# Editing a minibinder against a LuxR-family regulator from Aeromonas

An isoleucine sits on a helix among lysines and an arginine, a greasy side chain in charged company. It marks the site studied here on a LuxR C-terminal-related transcriptional regulator from Aeromonas, of which the sequence may cover just one domain. The binder is a helical miniprotein of 71 residues. Every structure and binding effect described here is computed, and none is measured.

Target sequence: MLGHRYIGPAVKVLLANAGLAHHDNINPLTAKESEVVRLLASGMSVTQVADNLHRSVKTISTQKKSAMIRLGITSDSALFDYAKSSGLC

Starting binder: SPEVEDLILGMVSILMEAGPENRRAAAEFERHLSRLAELRMSPEQRRLALEAYRNGNPIAVIDVLNEVMDQ

Computed backbone of the complex, before any changes:
Amino acid sequence: MLGHRYIGPAVKVLLANAGLAHHDNINPLTAKESEVVRLLASGMSVTQVADNLHRSVKTISTQKKSAMIRLGITSDSALFDYAKSSGLC
Amino acid sequence: SPEVEDLILGMVSILMEAGPENRRAAAEFERHLSRLAELRMSPEQRRLALEAYRNGNPIAVIDVLNEVMDQ
Repeated sequence: MLGHRYIGPAVKVLLANAGLAHHDNINPLTAKESEVVRLLASGMSVTQVADNLHRSVKTISTQKKSAMIRLGITSDSALFDYAKSSGLC
Repeated sequence: SPEVEDLILGMVSILMEAGPENRRAAAEFERHLSRLAELRMSPEQRRLALEAYRNGNPIAVIDVLNEVMDQ
């Protein structure tokens, strides 16, 4: 069975590929993506985030997926772990 | 615009599942892109997104799509 540590390997690759070696100083997400990820990680549903930010559910879903692509993450649990470890929440 | 939002969400969802080497996914992506370009994209945005997609650069694709979303 996989003894894989839950470090987002795609996050590490994205930071390395961007040439940005300062883990704590670099946020690869746009401002809108960061807002969405922060609120989702605090326990809000996509619908609650949409209401909170006055955006459509489709827009929030897109921004969540865009953030996941940018981070190279494919699961919600990895996304929430990223948010906590990066200081977004 | 609900149609623009649907198209962009569909395109981002395709990017999560498959790259341009998947012919069915590529056809679907390009169909969404053509429709989106009729509604909201400049010719330059369309060119950049299509080029990025075909080169397997999903980050560049979503940068263009985020720009269109924010217009």

The binder meets the target with two helices. Helix 1 runs along the target from Ser56 to Ile69, while helix 4 reaches the target's Lys32, Glu33, Thr62, Ser66, Ile69 and Arg70. Each mutant makes one edit to the running best, initially the starting design, and is compared with it.

1. What does D63W do on helix 4, where the binder's Asp63 forms a salt bridge with the target's Arg70? Predicted affinity falls sharply, and the mutant has no reliable docked pose. Tryptophan can stack against arginine, but it cannot supply a negative charge. The lost charge, the added bulk or both may be responsible.

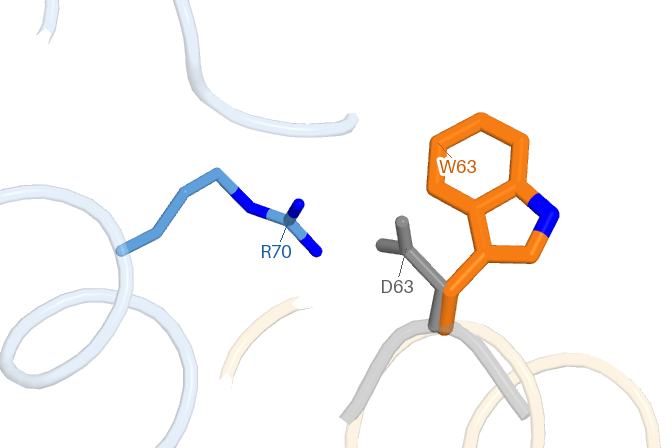
D63W beside the target's Arg70, overlaid on the earlier pose, with the old side chain gray, the new one orange and target residues blue. These views use one predicted model apiece and draw its polar contacts as dashes; the description keeps to bonds found in a majority of the models.

2. The binder's Ile59, also on helix 4, only grazes the target's Arg70; how does I59A fare? It brings a large fall in predicted affinity, with no dependable placement on the target. So light a contact hardly explains this. The isoleucine may support neighboring side chains in a way that a lone methyl group cannot.

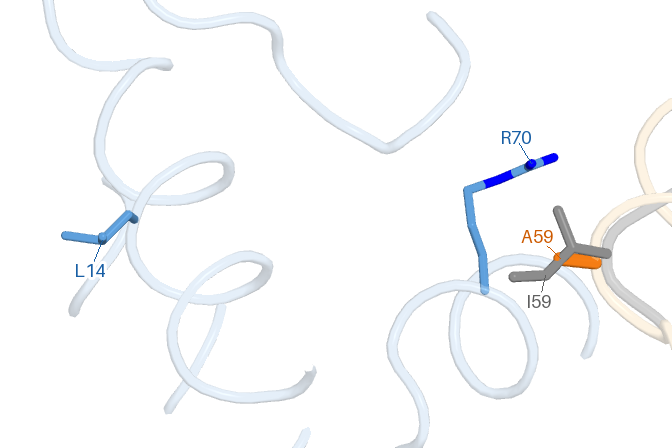
I59A with the target's Leu14 and Arg70.

3. What follows from I62L, given that the binder's Ile62 rests against the target's Ser66, Ile69 and Arg70? Predicted affinity falls steeply, and the arrangement of the complex becomes uncertain. Leucine is the same size as isoleucine but branches one carbon farther from the backbone, so this position probably cares about shape as well as greasiness.

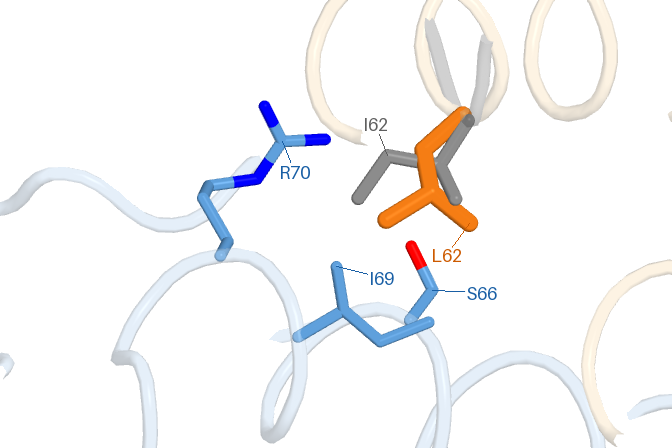
I62L overlaid on the earlier pose, near the target's Ser66, Ile69 and Arg70.

4. At the start of helix 1, the binder's Pro2 brushes the target's Lys58; what does P2S change? Predicted affinity rises greatly, and this mutant becomes the running best. Ser2 forms a hydrogen bond with that lysine. A polar side chain plausibly suits the charged neighbor better than proline's hydrocarbon ring, and removing the ring may also free the backbone to adjust.

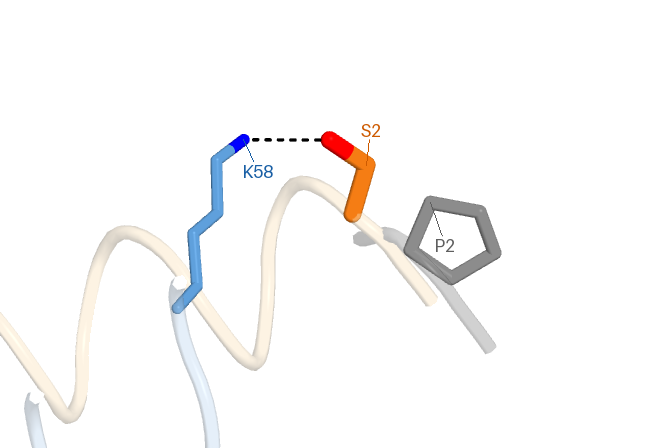
P2S next to the target's Lys58.

5. How does I62V compare, shortening the binder isoleucine that lies against the target's Ser66, Ile69 and Arg70? Predicted affinity rises, and the running best now carries both P2S and I62V. Val62 keeps the contacts with Ser66 and Ile69 but gives up Arg70, while the binder's Ile59 gains contact with the target's Ile69. Unlike leucine, valine branches right beside the backbone, and its smaller size may let the helix settle more snugly.

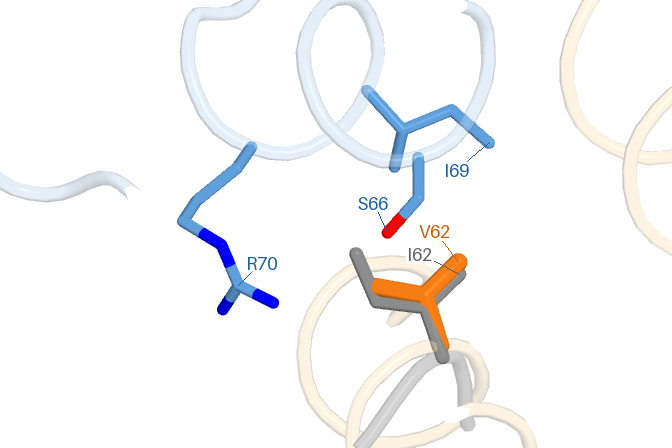
I62V with the target's Ser66, Ile69 and Arg70.

6. The binder's Ile8 on helix 1 makes only glancing contact with the target's Thr62, so what comes of I8L? There is a large fall in predicted affinity, and no trustworthy pose emerges. The contacts offer little explanation. Moving the branch point might disturb the binder's own packing.

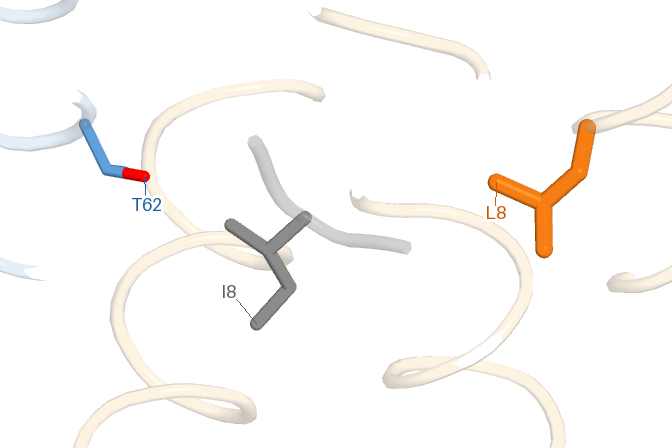
I8L overlaid on the earlier pose, beside the target's Thr62.

7. What is the effect of E5M on helix 1, where the binder's Glu5 hydrogen-bonds to the target's Ser56 and Thr59 and lies against its Lys58? Predicted affinity falls a long way, leaving the docking in doubt. Methionine has a similar reach but no carboxylate, so it probably leaves the target's serine and threonine without a good partner.

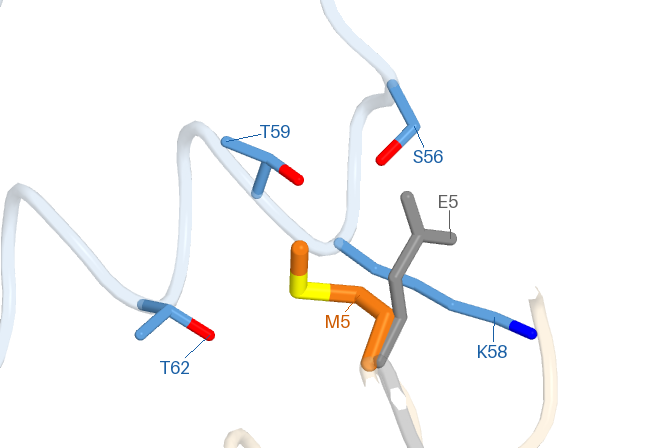
E5M overlaid on the earlier pose, among the target's Ser56, Lys58, Thr59 and Thr62.

8. And E5P, which puts a ring in place of the same binder glutamate and its links to the target's Ser56, Lys58 and Thr59? Again predicted affinity falls sharply, with no convincing pose. Proline's side chain cannot make those hydrogen bonds either. It may strain the helix too, although the methionine result suggests that losing the carboxylate is enough.

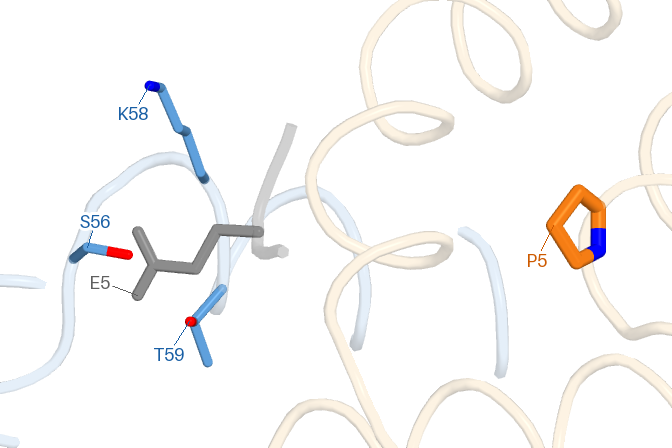
E5P overlaid on the earlier pose, near the target's Ser56, Lys58 and Thr59.

9. In the running best, the binder's Ile59 nestles against the target's Ile69 and Arg70; where does I59T lead? It leads to a steep fall in predicted affinity and an unsettled pose. Threonine keeps the early branch but is shorter and polar. Together with the alanine result, this suggests that the position needs substantial hydrocarbon bulk.

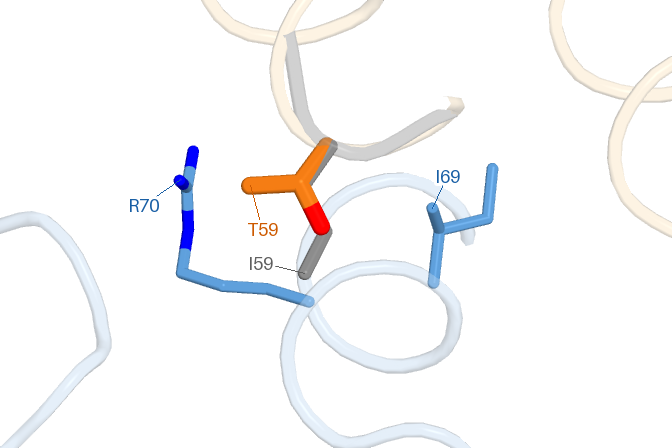
I59T overlaid on the earlier pose, with the target's Ile69 and Arg70.

10. What happens with S13M, at a helix 1 serine that just skims the target's Lys65? Predicted affinity falls heavily, and the binder cannot be placed with confidence. The faint original contact does not account for this. A long nonpolar side chain may crowd the lysine or deprive its tip of polar surroundings.

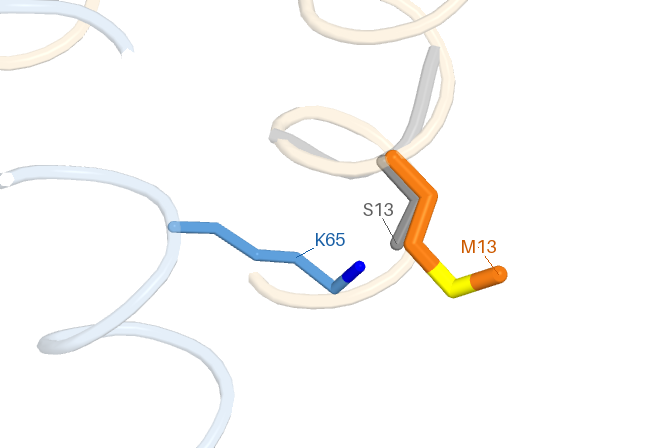
S13M overlaid on the earlier pose, beside the target's Lys65.

11. The binder's Ser2 hydrogen-bonds to the target's Lys58; what does S2E make of that pairing? Predicted affinity holds about level, and the running best keeps its serine. Glu2 forms a salt bridge with the lysine, but the binder's Glu5 loses its hydrogen bond to the target's Thr59. The two changes may cancel, and either polar residue seems to suit this spot better than proline.

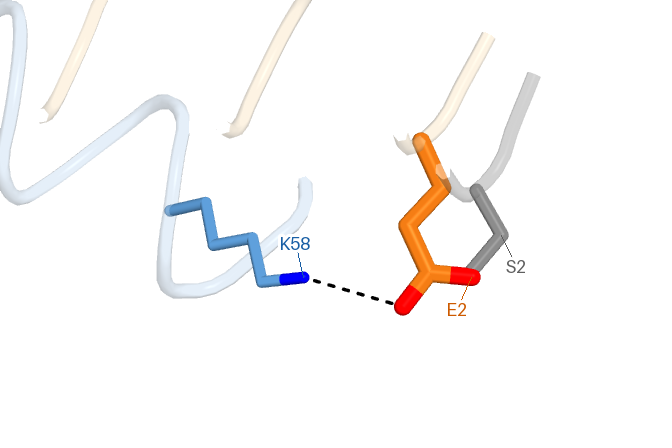
S2E next to the target's Lys58.

12. How does the binder respond to L9V, when its Leu9 on helix 1 presses against the target's Lys58, Ser61 and Lys65? Predicted affinity falls. Val9 makes only faint contact with those residues and with the target's Thr62, although the binder's Ser13 gains a hydrogen bond to Lys65. Lysine side chains have long hydrocarbon stems, and valine is probably too short to cover them as leucine does.

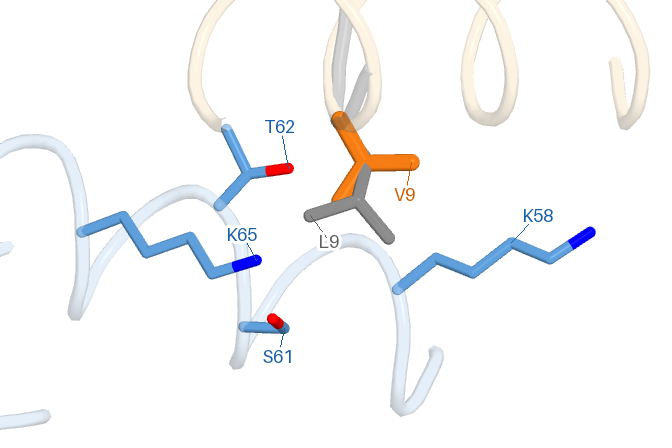
L9V with the target's Lys58, Ser61, Thr62 and Lys65.

13. The binder's Leu15, farther along helix 1, leans on the target's Ile69; what is the result of L15F? The fall in predicted affinity is large. Phe15 still touches that isoleucine, but the binder's Ile59 no longer does. The rigid ring may displace its neighbors, spoiling the shared fit around the target's hydrophobic side chain.

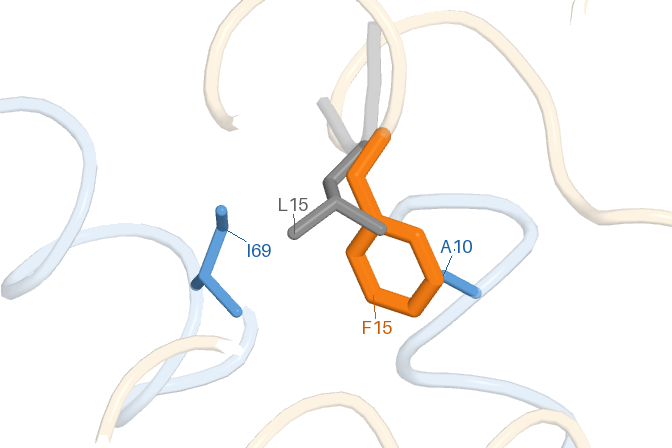
L15F near the target's Ala10 and Ile69, with the old binder overlaid on the new pose.

14. What about R24A on helix 2, where the binder's Arg24 has no lasting contact with the target? Predicted affinity is essentially unchanged, and the edit is not carried forward. Ala24 makes no lasting contact either. The position lies away from the interface, which probably explains why its charge and size matter so little.

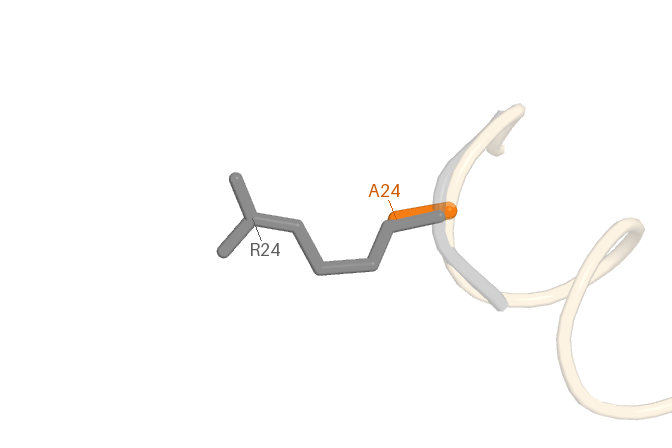
R24A, with no target residue close enough to be drawn.

15. What does D63N do to the binder aspartate that pairs with the target's Arg70? Predicted affinity falls sharply, and no reliable pose is found. Asparagine is close to aspartate in size and shape but is neutral. Since bulky tryptophan fares similarly, the missing negative charge is the likeliest common cause.

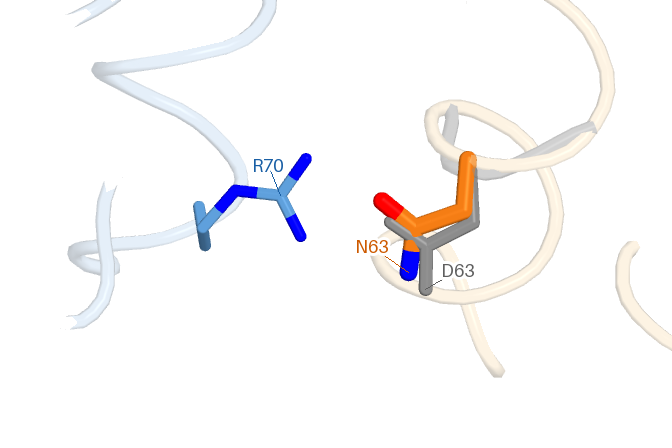
D63N overlaid on the earlier pose, beside the target's Arg70.

16. On helix 1, the binder's Val12 sits against the target's Thr62 and Lys65; how does V12I turn out? Predicted affinity falls. Ile12 keeps the lysine contact but loses the threonine, and the binder's Ile59 parts from the target's Ile69. The extra carbon may push the two surfaces slightly out of register.

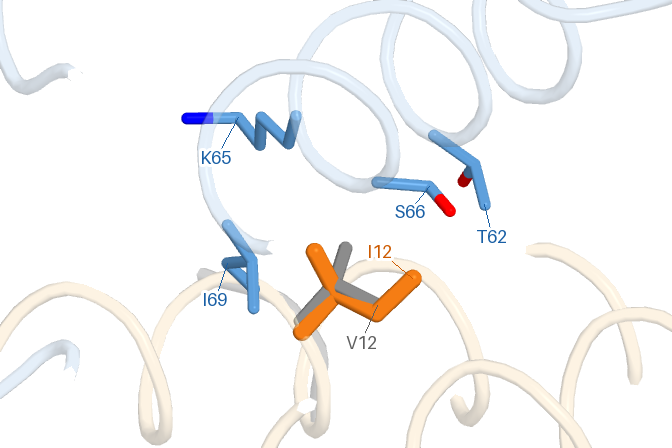
V12I with the target's Thr62, Lys65, Ser66 and Ile69.

17. How does E5L fare in place of the binder glutamate that hydrogen-bonds to the target's Ser56 and Thr59 and flanks its Lys58? A steep fall in predicted affinity follows, and the pose is unresolved. Leucine favors helices, so backbone strain is an unlikely cause. Like methionine and proline, it lacks the polar tip that this part of the target appears to need.

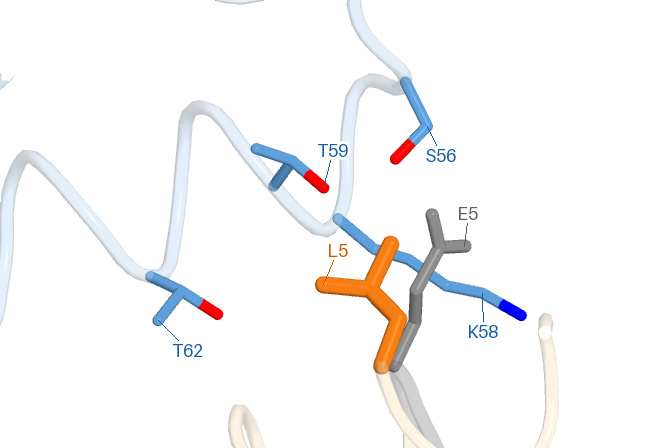
E5L overlaid on the earlier pose, among the target's Ser56, Lys58, Thr59 and Thr62.

18. What does V12L bring to the binder valine tucked against the target's Thr62 and Lys65? Predicted affinity falls sharply, further than with isoleucine, and the docking is no longer dependable. Both replacements add a carbon, but leucine also moves the branch outward. The space seems best matched to a short side chain that branches early.

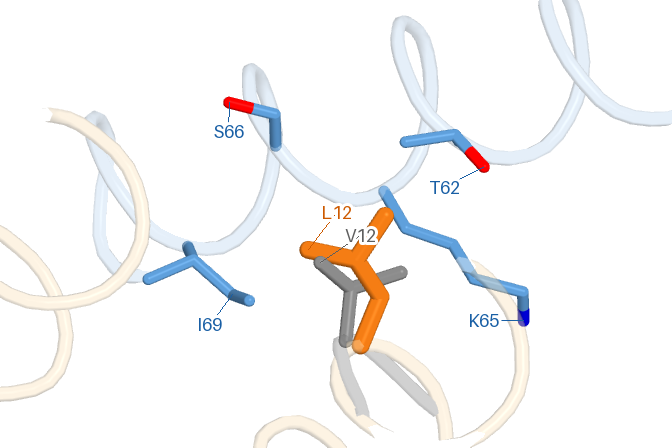
V12L overlaid on the earlier pose, with the target's Thr62, Lys65, Ser66 and Ile69.

The best design overall carries P2S and I62V. Its predicted affinity is far above that of the starting design, and its interface is modelled with confidence.

Final binder: SSEVEDLILGMVSILMEAGPENRRAAAEFERHLSRLAELRMSPEQRRLALEAYRNGNPIAVVDVLNEVMDQ

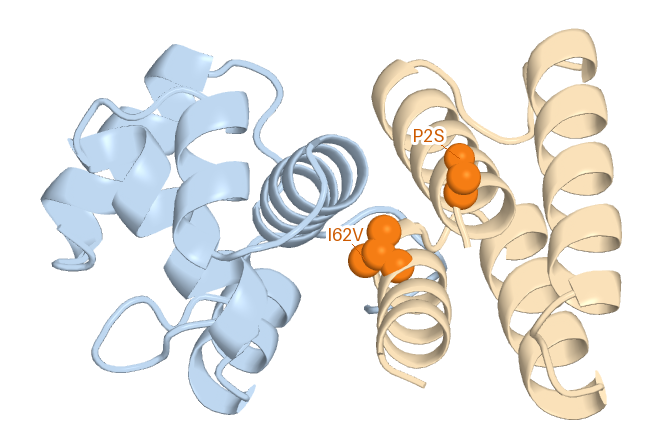
The whole final complex, with the target pale blue, the binder pale orange and the side chains that differ from the start as orange spheres.

For this target, the predictions favor a closely fitted hydrophobic center with polar anchors on either side. Around the target's Ile69, they favor the binder's Leu15, Ile59 and compact Val62. Along the target's stretch from Lys58 to Lys65, they favor leucine's reach at binder position 9 and valine's short branch at 12. The anchors are a carboxylate at binder position 5 for the target's Ser56 and Thr59, a negative charge at 63 for its Arg70, and serine or glutamate at 2 for its Lys58.

Other modelled contacts go untested by edits. The binder's Asp6 and Asp70 pair with the target's Lys58 and Lys32, and its Asn66 hydrogen-bonds to the target's Glu33 and Ser66. The binder's Met16 and Pro58 add to the cover over the target's Ile69, and its Met69 rests on the target's Thr62.

The predictions argue against removing the carboxylates at binder positions 5 and 63, adding bulk at 12, 13 or 15, or shortening the side chains at 9 and 59. They also disfavor leucine at 8 and 62, where branching appears to matter even when size stays the same.